Student: The target is the J domain of the chaperone DnaJ from Lactobacillus delbrueckii subsp. bulgaricus.

Target sequence: DYYDVLGVSRDASDAEISKAYRKLAKKYHPDLNHEAGAEEKYKEVNEAYEVLHDPQKRQQYDQFG

Starting minibinder: SNELKRRAKEILKDYMRFLLEEEPSAEERERVAERDKREIRRLARQYTGEGAEEAERYFSLLANDVDIAADLADEGNYEALRKFLRN

This is the structural model for those sequences.
């Protein structure tokens, strides 16, 4: 669930989604974090954000998952 | 097409240098970040090479990196920002 990936509620505002994304993206960014598993987390975080920050993609995701 | 990706990356690196060298106010950081993100998105719209979907994702991630850099400067984490610039 993309909301779980970002750690926000399904009712999260665009601002809350953006703030959660930036926190996680900073934590797992491959230029900043070389630990094993960070790259996979970074991909998951970016995938969630790509859908949830776009109003049309978010609406479609909420409807069909 | 590779030239557009290179120019977009240089915009991000220039923004990071601006943050490190000029230590701008929060308002100035935001204003320049929005300007630079708009330019990166403008370059993305000019991309015509093969792999356009992958290229669009690349430009989008660079624009997001501008925000990450601004956040690091806001937090005073210049060590992380210098590391970011180096890569």
């Amino acid at each position: 669930d993309y909301y779980d990936v970002l750690g926000v509620s399904r009712d999260a505002s665009d601002a809350e989604i953006s703030k959660a994304y930036r926190k996680l993206a900073k934590k797992y960014h491959p230029d900043l974090n070389h630990e094993a598993g960070a790259e996979e987390k970074y991909k998951e975080v970016n995938e969630a954000y790509e859908v949830l920050h776009d109003p049309q993609k978010r609406q479609q995701y909420d409807q069909f998952g | 097409s590779n030239e557009l990706k290179r120019r977009a990356k240089e915009i991000l690196k220039d923004y990071m240098r601006f943050l490190l060298e000029e230590e701008p106010s929060a308002e100035e950081r935001e204003r320049v970040a929005e300007r630079d993100k708009r330019e990166i998105r403008r370059l993305a719209r000019q991309y015509t090479g093969e792999g356009a979907e992958e290229a669009e994702r690349y430009f989008s991630l660079l624009a997001n990196d501008v925000d990450i850099a601004a956040d690091l400067a806001d937090e005073g984490n210049y060590e992380a920002l210098r590391k970011f610039l180096r890569n």

Tutor: Every structure and change in binding we discuss is a computed prediction rather than a measurement.

Student: The S60N variant and the starting design bind the target about equally. True or false?

Tutor: True, as predicted. Position 60 is on the binder's third helix, where neither serine nor asparagine keeps a hold on the target. The starting design remains our baseline.

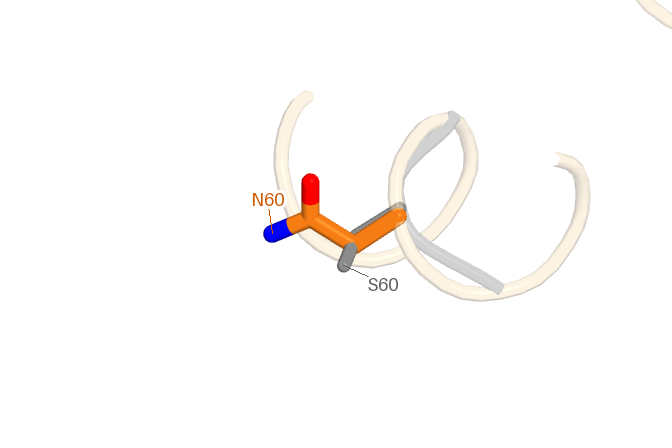
S60N, with the old side chain gray and the new one orange; target residues, blue in these close-ups, are too distant to appear here. Dashes in these pictures mark polar contacts in a single prediction; the discussion ignores those that don't recur across predictions.

Student: If the baseline acquires R86A, which way does binding move?

Tutor: Probably nowhere; the prediction stays flat. This helix 4 arginine has no lasting target contact, and neither does the alanine. R86 stays.

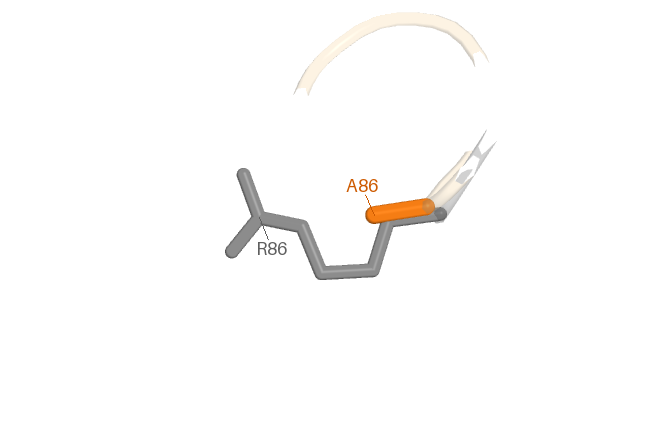
R86A, with no target residue near enough to draw.

Student: Can I order L72W without worrying about losing binding?

Tutor: No, binding is predicted to drop. L72, on helix 3, rests against the target's K26, whereas the tryptophan variant cannot be placed reliably on the target. Its large ring may be too bulky here, so we keep leucine.

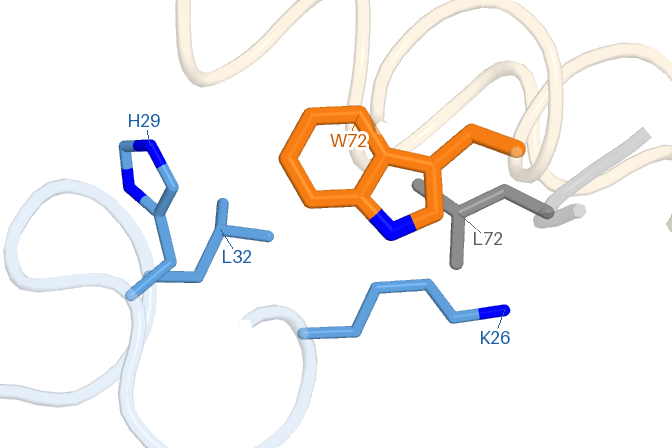
L72W beside target residues K26, H29 and L32.

Student: Tell me if F84W compromises binding.

Tutor: No, predicted binding is intact. F84, on helix 4, lies against the target's loop residues H29, D31 and L32. Tryptophan keeps those contacts and adds a hydrogen bond to D31, but that brings no clear advantage, and the mutation is not adopted.

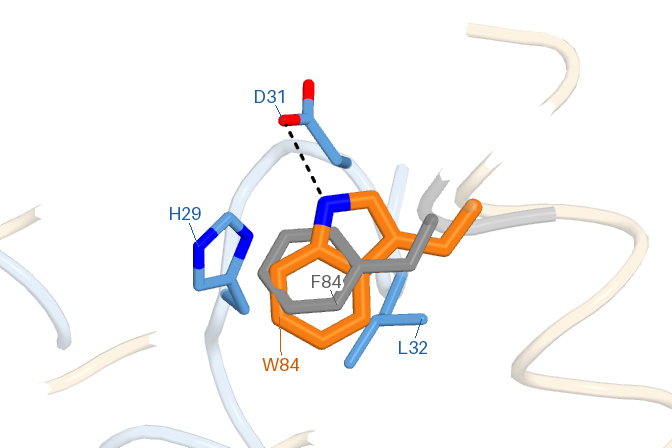
F84W with target residues H29, D31 and L32.

Student: My claim is that I68E binds about as well as the baseline. True or false?

Tutor: False; it is predicted to bind far worse. I68, on helix 3, sits against the target's A25 and K26, and with glutamate no convincing binding arrangement emerges. Although lysine is positive, its hydrocarbon stem and the neighbouring alanine probably call for a nonpolar partner. Isoleucine stays.

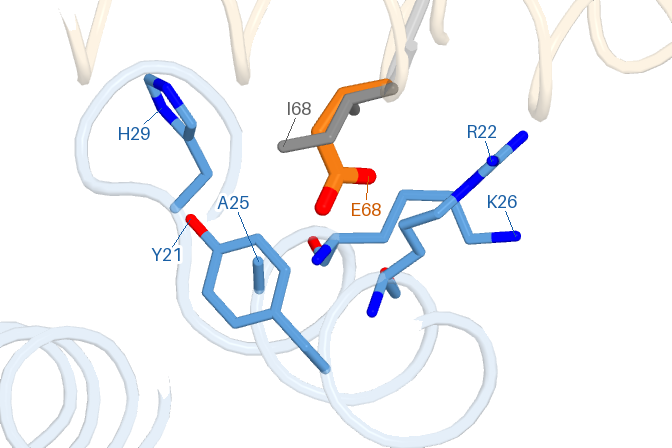
I68E laid onto the earlier design's pose, with target residues Y21, R22, A25, K26 and H29.

Student: Suppose the baseline picks up N77D. Where does binding go?

Tutor: Upward, the prediction says, so this becomes the baseline. Neither residue at this loop position engages the target steadily, and the binder's N87 loses its hydrogen bond to the backbone of target D31. The contacts don't explain the gain, though extra negative charge might suit the target's basic residues.

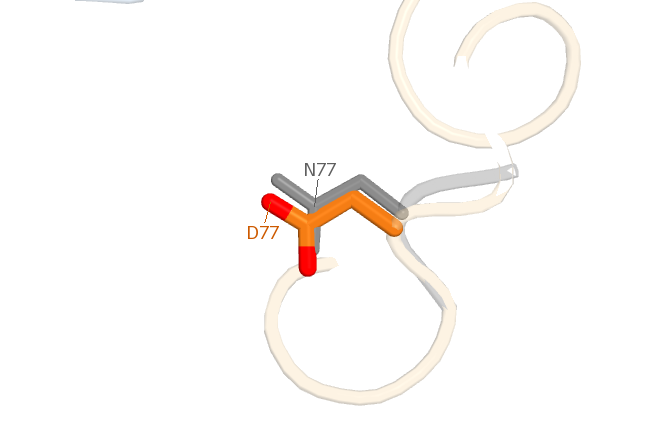
N77D, with no target residue within drawing distance.

Student: Could I order D65A without risking binding?

Tutor: No, expect a steep drop. D65, on helix 3, hydrogen-bonds to the target's H29. Alanine's side chain cannot do that, and the variant's placement becomes uncertain, suggesting that this bond helps anchor the binder. We keep aspartate.

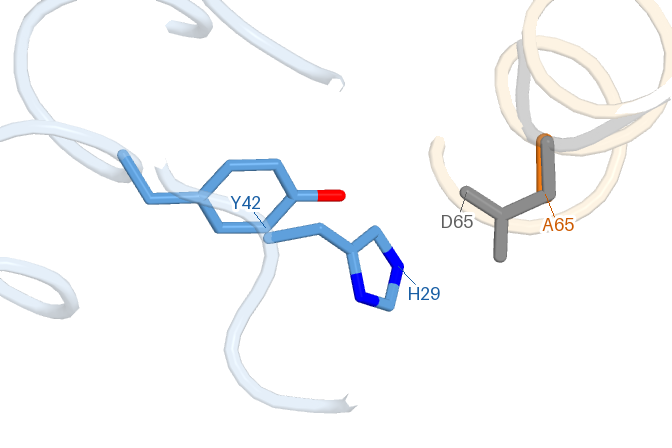
D65A near target residues H29 and Y42.

Student: Does D36S compromise binding?

Tutor: No, modelled binding is about the same. Position 36 is on helix 2, with no persistent target contact as either aspartate or serine. The baseline is unchanged.

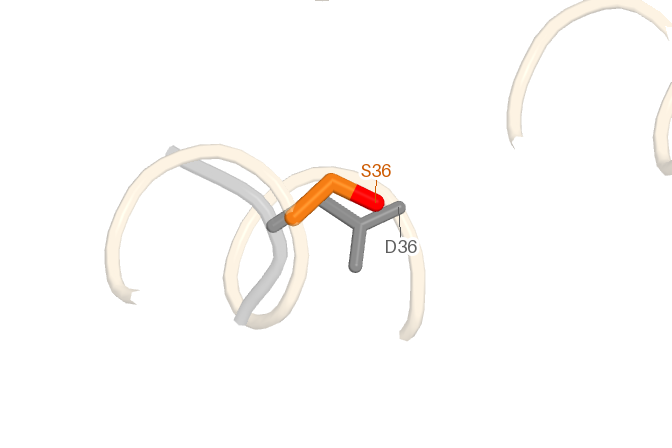
D36S, with no target residue close enough to show.

Student: True or false: L72M and the baseline bind about equally?

Tutor: False; the variant is predicted to bind far better. Methionine leans on the target's K26 as leucine does, but its neighbours gain contacts: binder residues I68 and D71 settle against target R22, and binder D77 forms a salt bridge with K26. A flexible, unbranched chain plausibly lets the surfaces fit together better than leucine or bulky tryptophan does. L72M joins N77D in the baseline.

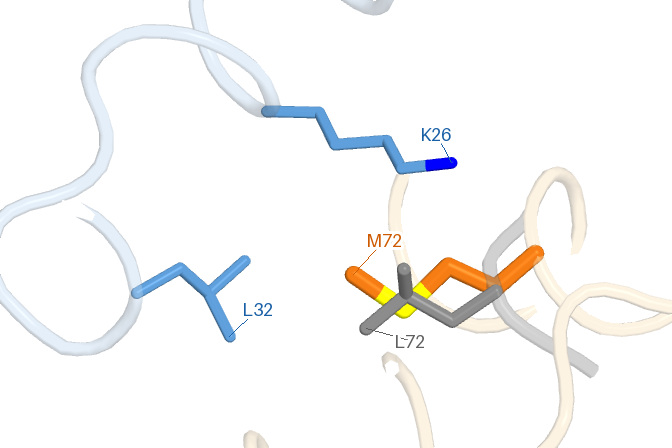
L72M with target residues K26 and L32.

Student: If we add E56R, in which direction does binding move?

Tutor: It is expected to stay level. This reverses a charge on helix 3, but neither side chain consistently reaches the target. We leave E56 in place.

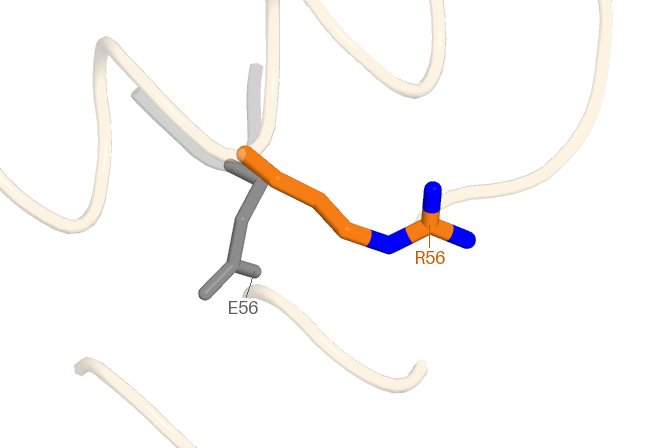
E56R, with the target too distant to draw.

Student: Can I order E75V and count on keeping binding?

Tutor: No, predicted binding falls sharply. E75, on helix 3, forms a salt bridge with the target's K26, while short, uncharged valine makes no lasting contact. The binder's D67 and I68 also lose touch with target R22, so the bridge may help seat the helix. Glutamate stays.

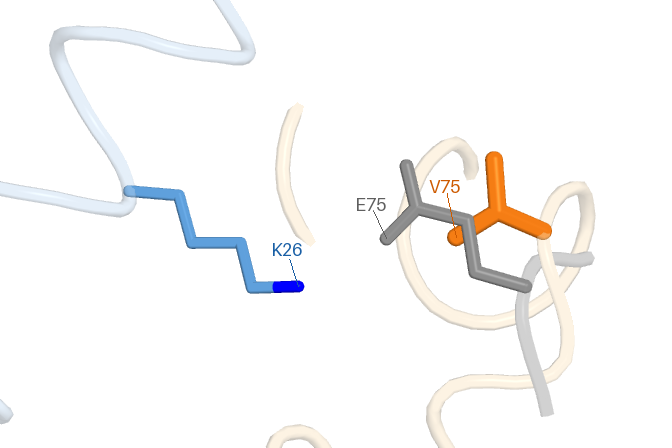
E75V beside target residue K26.

Student: Tell me whether D77S compromises binding.

Tutor: Yes, computed binding is weaker. The loop's aspartate pairs with the target's K26, whereas serine has no regular partner, and binder D67 comes away from target R22. Since neutral asparagine also does worse than aspartate, the charge probably matters. We retain D77.

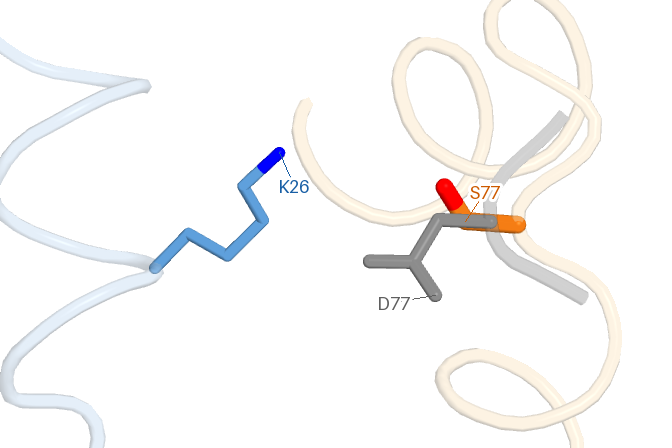
D77S beside target residue K26.

Student: I claim A80F leaves binding about equal to the baseline's. True or false?

Tutor: False; the prediction is far worse. A80, on helix 4, only grazes the target's L32, and with phenylalanine there is no dependable model of the complex. There is probably too little room for a ring, so alanine stays.

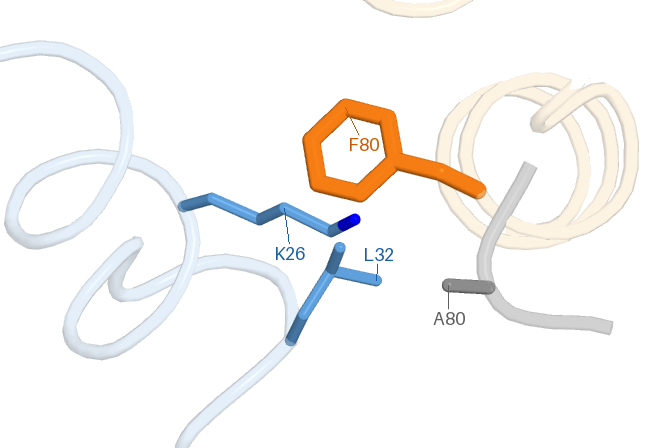
A80F with target residues K26 and L32.

Student: Imagine the baseline with I68L. Which way does binding shift?

Tutor: Far downward, by prediction. Isoleucine touches the target's R22, A25 and K26; leucine trades R22 for H29. Binder N64 switches its hydrogen bond from target Y21 to N46, while binder D67 and M72 lose target R22 and K26, respectively. Binder S60 gains a hydrogen bond to target E50, and binder L61 meets target Y42, but these apparently don't compensate. Moving the side chain's branch seems to shift the whole helix. We keep I68.

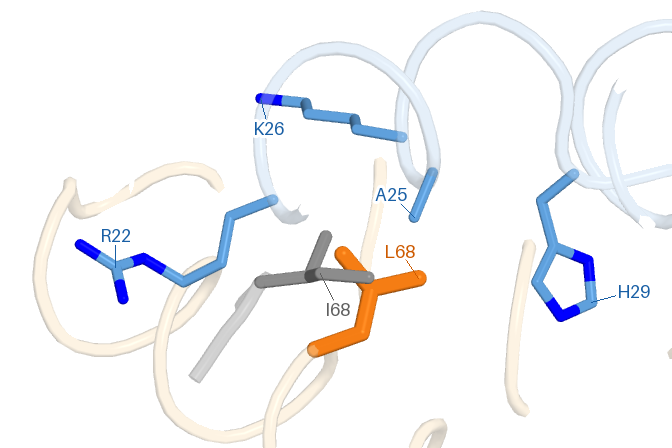
I68L among target residues R22, A25, K26 and H29.

Student: Is N87Y something I can order without losing binding?

Tutor: No, binding is expected to drop. In this baseline, the binder's terminal N87 touches target D31 and again hydrogen-bonds to its backbone. Tyrosine keeps the touch without the bond, which may explain the loss. Asparagine stays.

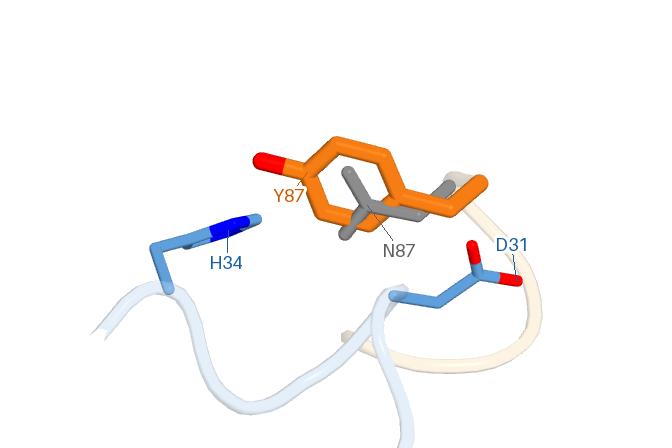
N87Y with target residues D31 and H34.

Student: Would K5M compromise binding?

Tutor: No, it holds steady in the prediction. Neither lysine nor methionine at this helix 1 position has a stable target contact, and the baseline stands.

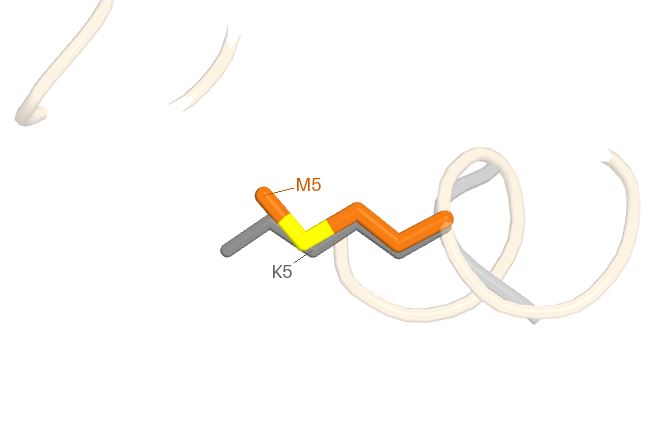
K5M, with no target residue close enough to appear.

Student: F84M and the baseline bind about equally. True or false?

Tutor: False; the variant is predicted to bind better and becomes the baseline. Phenylalanine here contacts the target's H29 and D31, while methionine contacts H29 and L32. Binder A80 also closes in on L32, though binder D67 loses target R22. A flexible chain may follow this target loop better than the rigid rings of phenylalanine or tryptophan.

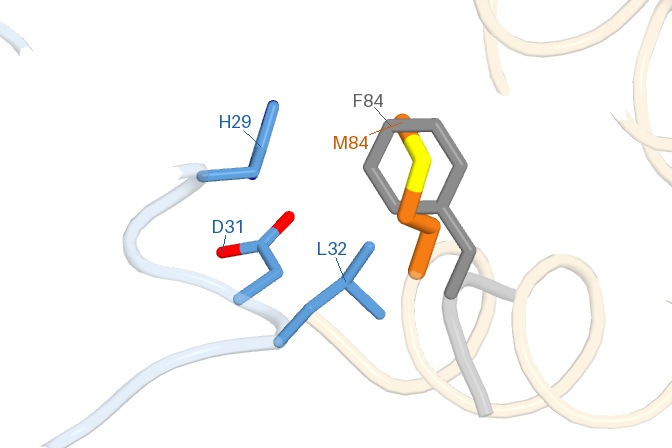
F84M with target residues H29, D31 and L32.

Student: Which design comes out best overall?

Tutor: The one carrying L72M/N77D/F84M. It is predicted to bind far better than the start, and its interface is modelled with confidence.

Its sequence: SNELKRRAKEILKDYMRFLLEEEPSAEERERVAERDKREIRRLARQYTGEGAEEAERYFSLLANDVDIAADMADEGDYEALRKMLRN

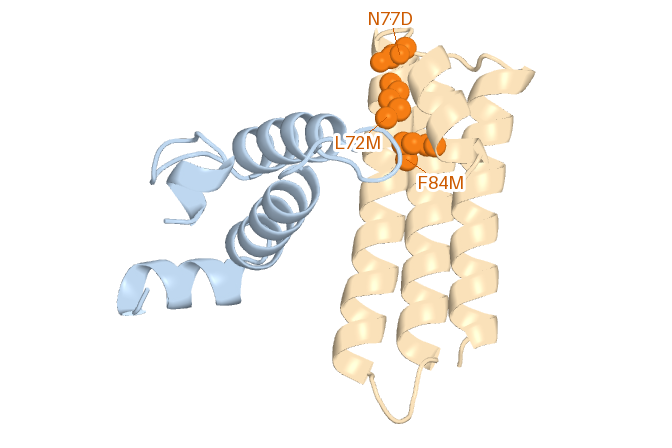
The whole final complex, with the target pale blue, the binder pale orange and the side chains of L72M/N77D/F84M as orange spheres.

Student: So what does this target want from a binder?

Tutor: The predictions favor surrounding the target's K26 with complementary chemistry: acidic side chains at binder positions 75 and 77 for its charge, and isoleucine at 68 and methionine at 72 for nonpolar packing. Along helix 3, they favor keeping D65 for its hydrogen bond to target H29. The best design also pairs binder D71 with target R22, bonds binder N64 to target Y21 and rests binder L61 on target N46, though no variant tests those positions.

At the target's H29 to L32 loop, they favor flexible methionine at binder position 84, small alanine at 80 and asparagine over tyrosine at 87, with binder K83 also lying against L32.

They argue against large rings at 72 or 80, glutamate or even leucine at 68, and removing the acids at 65, 75 or 77. The mutations tried at 5, 36, 56, 60 and 86 make little predicted difference.